The starting design was an 83-residue helical minibinder set against a thioredoxin-like protein from caecilians (Gymnophiona). All structures and binding outcomes described here were computed, and none was measured.

Target sequence: MVRQIRTEGELDLALRRAGNRLSVLYVSSPRCGPCRYMTPYFEELCAEHCDVQFLKVDVTDSVDDFVEKFRITGLPAFYYFRNSEEVDCFAGGNKDYLLQSLTRNKSRG

Starting design: GKSVKEKLKEQKKILKETRKVLESGKYDPEFIRKMSFKGPGVSEPWKEYVDEQLKKSEEAKKVLLEILIELAEARIKRYEKLL

This is the structural model for those sequences.
Amino acid sequence: MVRQIRTEGELDLALRRAGNRLSVLYVSSPRCGPCRYMTPYFEELCAEHCDVQFLKVDVTDSVDDFVEKFRITGLPAFYYFRNSEEVDCFAGGNKDYLLQSLTRNKSRG
Amino acid sequence: GKSVKEKLKEQKKILKETRKVLESGKYDPEFIRKMSFKGPGVSEPWKEYVDEQLKKSEEAKKVLLEILIELAEARIKRYEKLL
């Protein structure tokens, strides 16, 4: 199940609890055109990859620091973590690239 | 570093300029590219995505402008809360 994150504290706790397990954070907006198809795809990947923690932030409903914290310049954006450290990221509404990056980051652990 | 007031002014200017381009119906690809590549966190996959979208259609250019507006609005909302 994709976990909704609204604060930095919630994110920090989720990442600490995951430890070395891969986490992926999906930064979205309900008004972002590509997010319409990327959101259901992200949920599908969550169901298929139970060994990964799937997190989601809505930039319209979250603490303002996420946009500044990650210096977000494009939507949708995706951030990968292990041991509470960012290990990879990308932006753009490309399903194939999301699957490729997920697979790549799972194998690096 | 820039103050919250300075950041707010910059985002309001970006929002105004981007909305003007969107409303005009003339989606200048150089403007969109420049604005999409602004910032220290711009990644190669994002650059590739933007360049690919700029080649596709006017609707794809419109979507990029809408993303820029969405981010500017989010930043403005947060900066105003800090003041």

Binder helix 4 formed much of the interface, laying I67 and L71 on the target loop around G74, with E70, E73 and R75 making polar contacts nearby. From helix 3, P45, W46 and Y49 covered target residues F90 to G93.

The first candidate carried P40Y+W46S+I67V. Binder P40 had rested on target R71, W46 on T73, G74, A91 and G92, and I67 on P34, G74 and L75. With these swaps, predicted binding weakened sharply. No reliable pose emerged, and the loss could not be divided among the three.

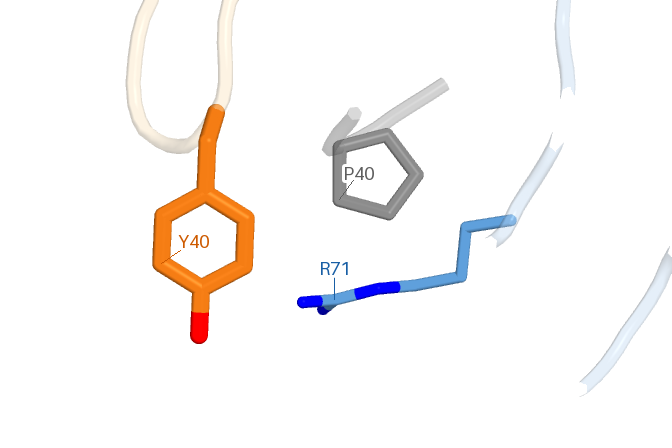
P40Y overlaid on the earlier pose near target R71, with the old side chain gray, the new one orange and target residues blue. Only one of the repeated predictions is pictured each time, with dashes for its possible hydrogen bonds; only those that persist from model to model count as bonds in the text.

In Y49R+E73R+R78F, the tyrosine had lain on target G92 and G93, the glutamate had formed a salt bridge with R31, and the arginine had touched D64. With these swaps, the binder was predicted to hold the target far less firmly. Its placement became uncertain, perhaps through lost aromatic packing or repulsion from target R31.

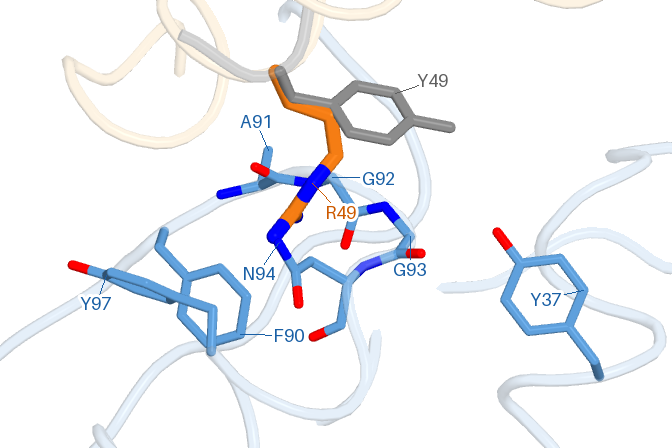
Y49R overlaid on the earlier pose, with target Y37, G92, G93 and Y97.

Y49N changed only the ring covering target G92 and G93. Once it was introduced, the design became a much weaker predicted binder, with no dependable pose. Glycines leave their backbone exposed to a flat ring, and asparagine was probably too small and polar to cover it.

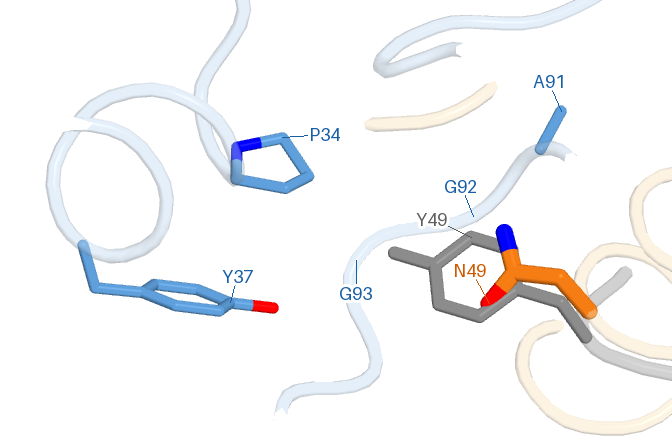
Y49N overlaid on the earlier pose, with target P34, G92 and G93.

Next came K7H+E70Q+R75N. Binder K7 had grazed target E68, E70 had hydrogen-bonded to S29 and leaned on R31, and R75 had lain against V67 while hydrogen-bonding to the I72 backbone. After these swaps, the binder was expected to bind far more loosely. It could not be placed with confidence, leaving the cause unresolved.

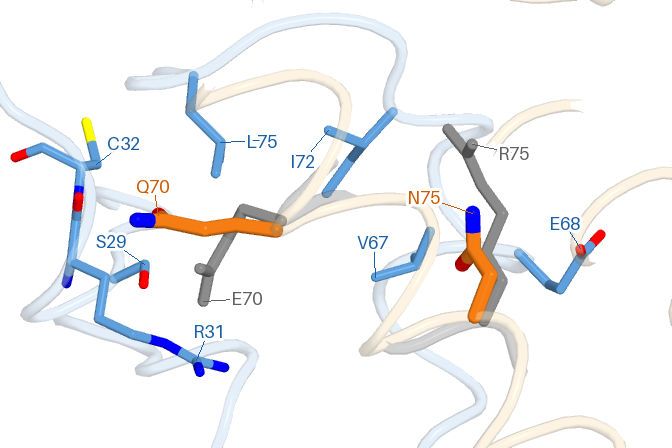
E70Q and R75N overlaid on the earlier pose, with target S29, R31, V67 and I72.

The binder was then altered by I67V alone, at its contact with target P34, G74 and L75. Its modelled grip was thereby greatly loosened, and no convincing pose remained. Valine is just one carbon smaller, suggesting that this site needed to be filled closely.

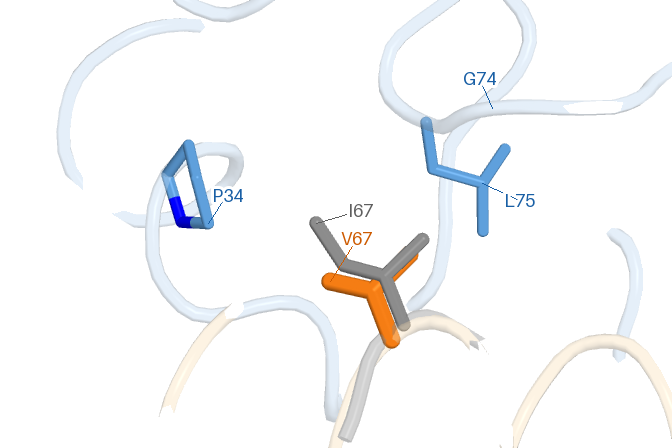
I67V overlaid on the earlier pose, with target P34, G74 and L75.

R75A shortened the side chain that had reached target V67 and the I72 backbone. With this swap, computed binding fell steeply and the pose was unresolved. Alanine could probably supply neither the packing nor the hydrogen bond, and either loss might have mattered.

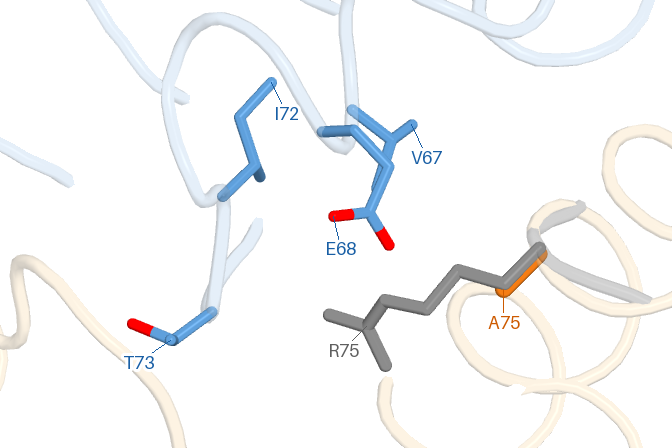
R75A overlaid on the earlier pose, with target V67, E68 and I72.

L71F replaced the leucine seated on target I72, T73, G74 and L75. With it, the modelled binder held the target much less firmly and had no trustworthy pose. A rigid, larger ring may have fitted poorly against this loop.

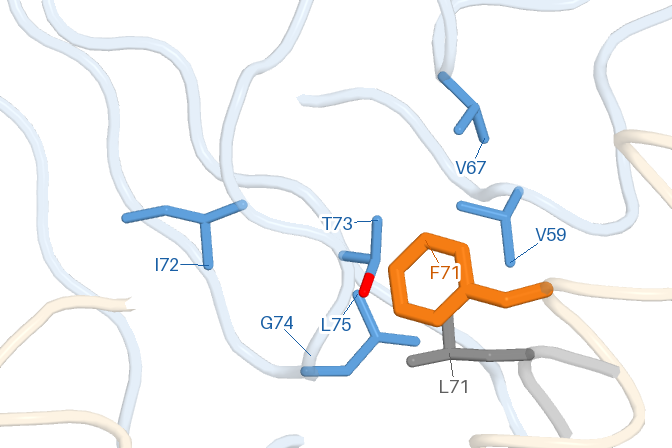
L71F with target V59, V67 and I72 to L75.

E70I exchanged the glutamate that had hydrogen-bonded to target S29 and touched R31. Once it was introduced, the design became a far tighter predicted binder. I70 nestled against target S29, R31, C32 and L75, and binder I67 also reached C32. This partly nonpolar patch apparently suited a branched hydrocarbon better than a carboxylate, which is costly to take out of water. This candidate replaced the start as the working design.

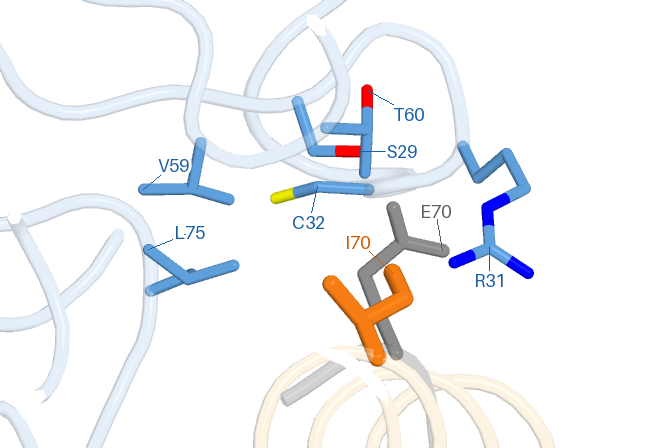
E70I with target S29, R31, C32 and L75.

V42I+E73R+R75M changed the residues touching target T73, pairing with R31, and meeting V67 and I72, respectively. After these swaps, the binder was expected to bind more loosely than the working design. I42 still touched target T73 and M75 still touched V67, but the hydrogen bond to I72 disappeared, as did binder I67's contact with C32. R73 placed a positive charge beside target R31, a plausible but unisolated cause.

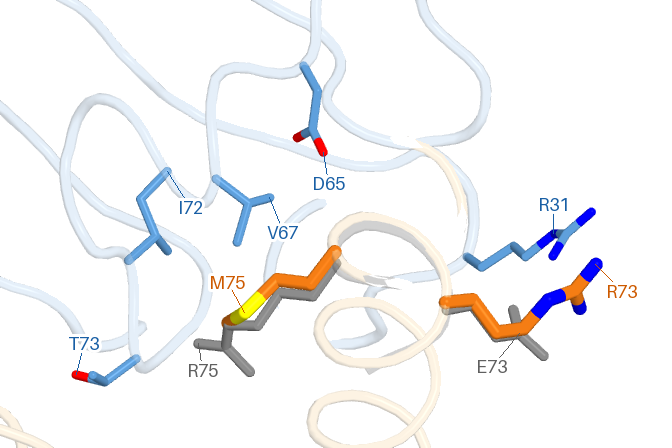
R75M and E73R with target R31, V67 and I72.

The working design was next altered by K38L+R75L+R78Y. Binder K38 had skimmed target T73, R75 had engaged V67 and I72, and R78 had by now settled on D65. The predicted grip was thereby tightened, and all three swaps were kept. Binder L38 remained peripheral, while its L75 met target V67 and E68, Y78 covered D65 and E68, and L71 gained contact with I72. Arginine's hydrogen bond thus seemed dispensable here, given enough packing.

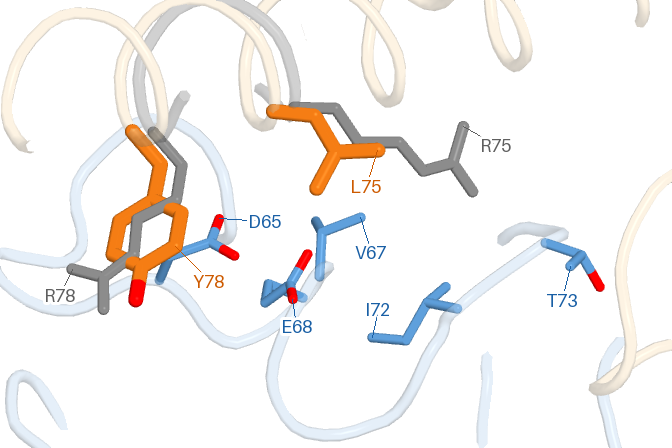
R75L and R78Y with target D65, V67 and E68.

In P45L+I70Q+K81F, the proline had sat on target F90 and Y97, the isoleucine had filled the patch around C32, and the lysine had brushed target V63. With these swaps, predicted binding weakened greatly and no clear pose was found. Returning a polar group to position 70 may have contributed, as may losing the proline's fit against two aromatic rings.

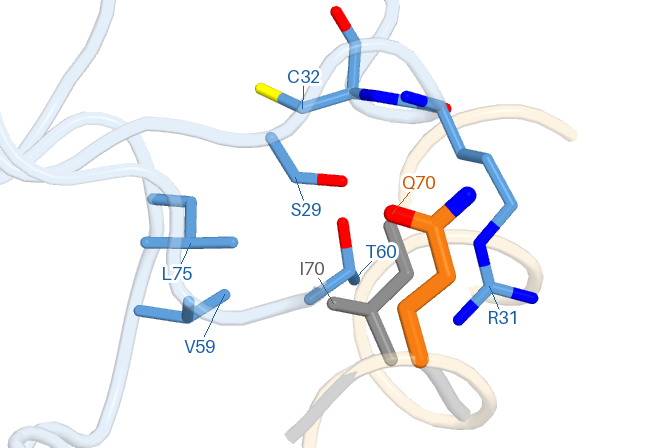
I70Q overlaid on the earlier pose, with target S29, R31, C32 and L75.

L38F+L71A+A74G followed. Binder L38 had grazed target T73, L71 had spanned V67 and I72 to L75, and A74 had touched V67. With these swaps, the binder was computed to hold the target far less firmly. F38 stayed marginal, A71 retained only target T73, and G74 scarcely reached E68. Binder K7 lost a salt bridge to target E68, I67 lost C32, and I70 lost S29. A hollowed interface probably contributed, and glycine may also have destabilized the helix.

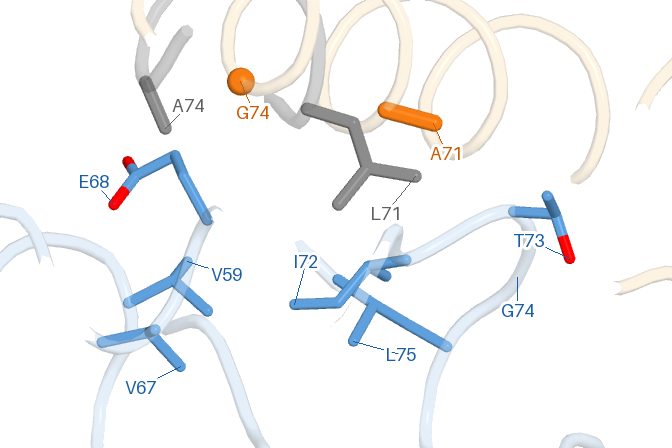
L71A and A74G with target V67, E68 and I72 to L75.

L38K restored lysine where leucine had only brushed target T73. Once it was introduced, the design was predicted to be neither appreciably tighter nor weaker, and the working design kept L38. Lysine was equally peripheral, and a backbone hydrogen bond between binder W46 and target A91 vanished without evident cost. The earlier gain therefore likely came from R75L, R78Y or both.

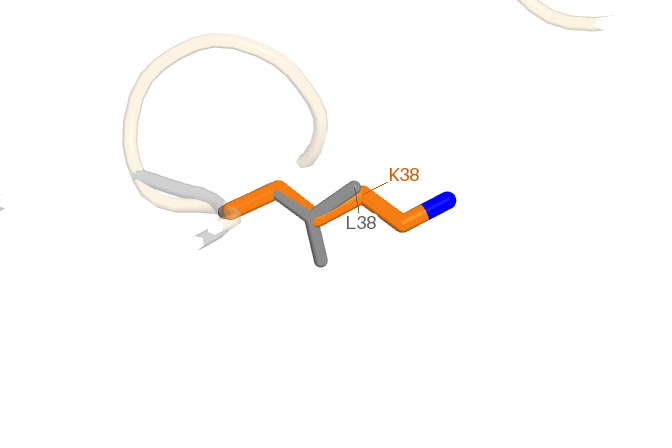
L38K, with no target residue near enough to be drawn.

In K13E+P40Y+W46I, the lysine had lacked a steady partner, the proline had rested on target R71, and the tryptophan had covered G74, A91 and G92, hydrogen-bonding to A91 through its backbone. After these swaps, much looser binding was expected. The pose shifted, with I46 on target C89, F90 and A91, Y40 making a backbone hydrogen bond to R71, and E13 still unengaged. Binder P45 traded target Y97 for C89, Y49 traded G93 for A91, and I67 lost C32. Removing the broad indole may have let helix 3 slide, although position 46 was never changed without P40Y.

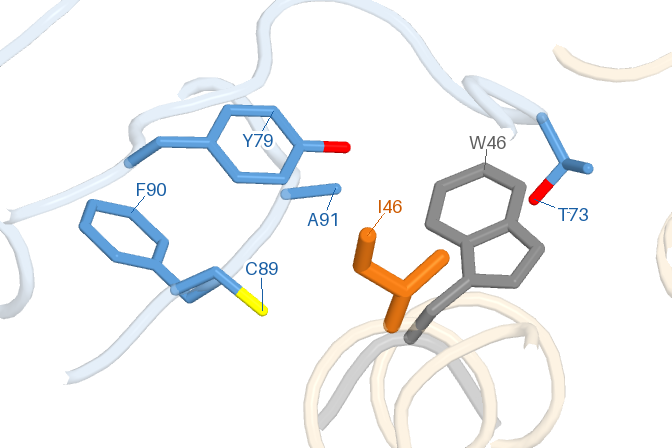
W46I with the old binder overlaid on the new pose, beside target C89, F90 and A91.

The binder was then altered by V63D, where valine had touched target P34. Its predicted grip was thereby tightened, and the swap joined the working design. Aspartate touched the same proline, so the contacts did not explain the gain.

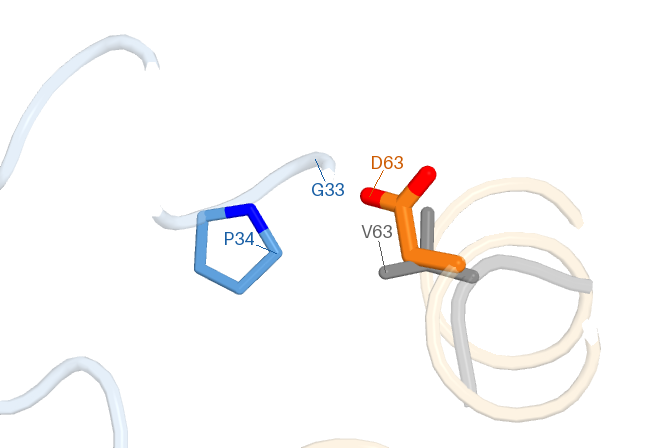
V63D with target G33 and P34.

I67F replaced the isoleucine lodged among target C32, P34, G74 and L75. With this swap, modelled binding dropped sharply and no credible pose remained. Since valine had also fared badly, the site appeared sensitive to both too little bulk and too much.

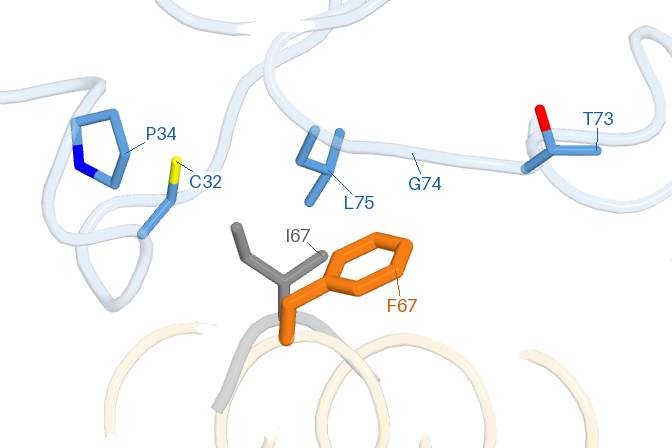
I67F with target C32, P34, G74 and L75.

The best design overall carried K38L+V63D+E70I+R75L+R78Y. It had a confidently modelled interface and was predicted to bind far better than the start.

Final design: GKSVKEKLKEQKKILKETRKVLESGKYDPEFIRKMSFLGPGVSEPWKEYVDEQLKKSEEAKKDLLEILIILAEALIKYYEKLL

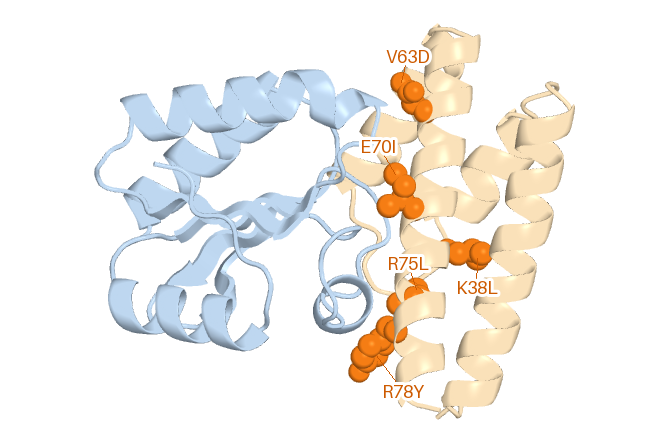
The final complex, with the target pale blue, the binder pale orange and side chains differing from the start as orange spheres.

The predictions favored closely fitted aliphatic side chains at binder positions 67, 70 and 71, namely two isoleucines and a leucine, over the target loops around C32 and G74. They also favored broad aromatics near target G92, with firmer evidence for Y49 than for W46. Around this core, the preferred binder had aspartate at 63, leucine at 75 together with tyrosine at 78, and a retained glutamate at 73 facing target R31. The predictions disfavored resizing binder I67, putting phenylalanine at 71, or shrinking position 49 to asparagine or 75 to alanine. On evidence from combined swaps, they also argued against trimming L71, placing glutamine at 70, or setting a positive charge beside target R31.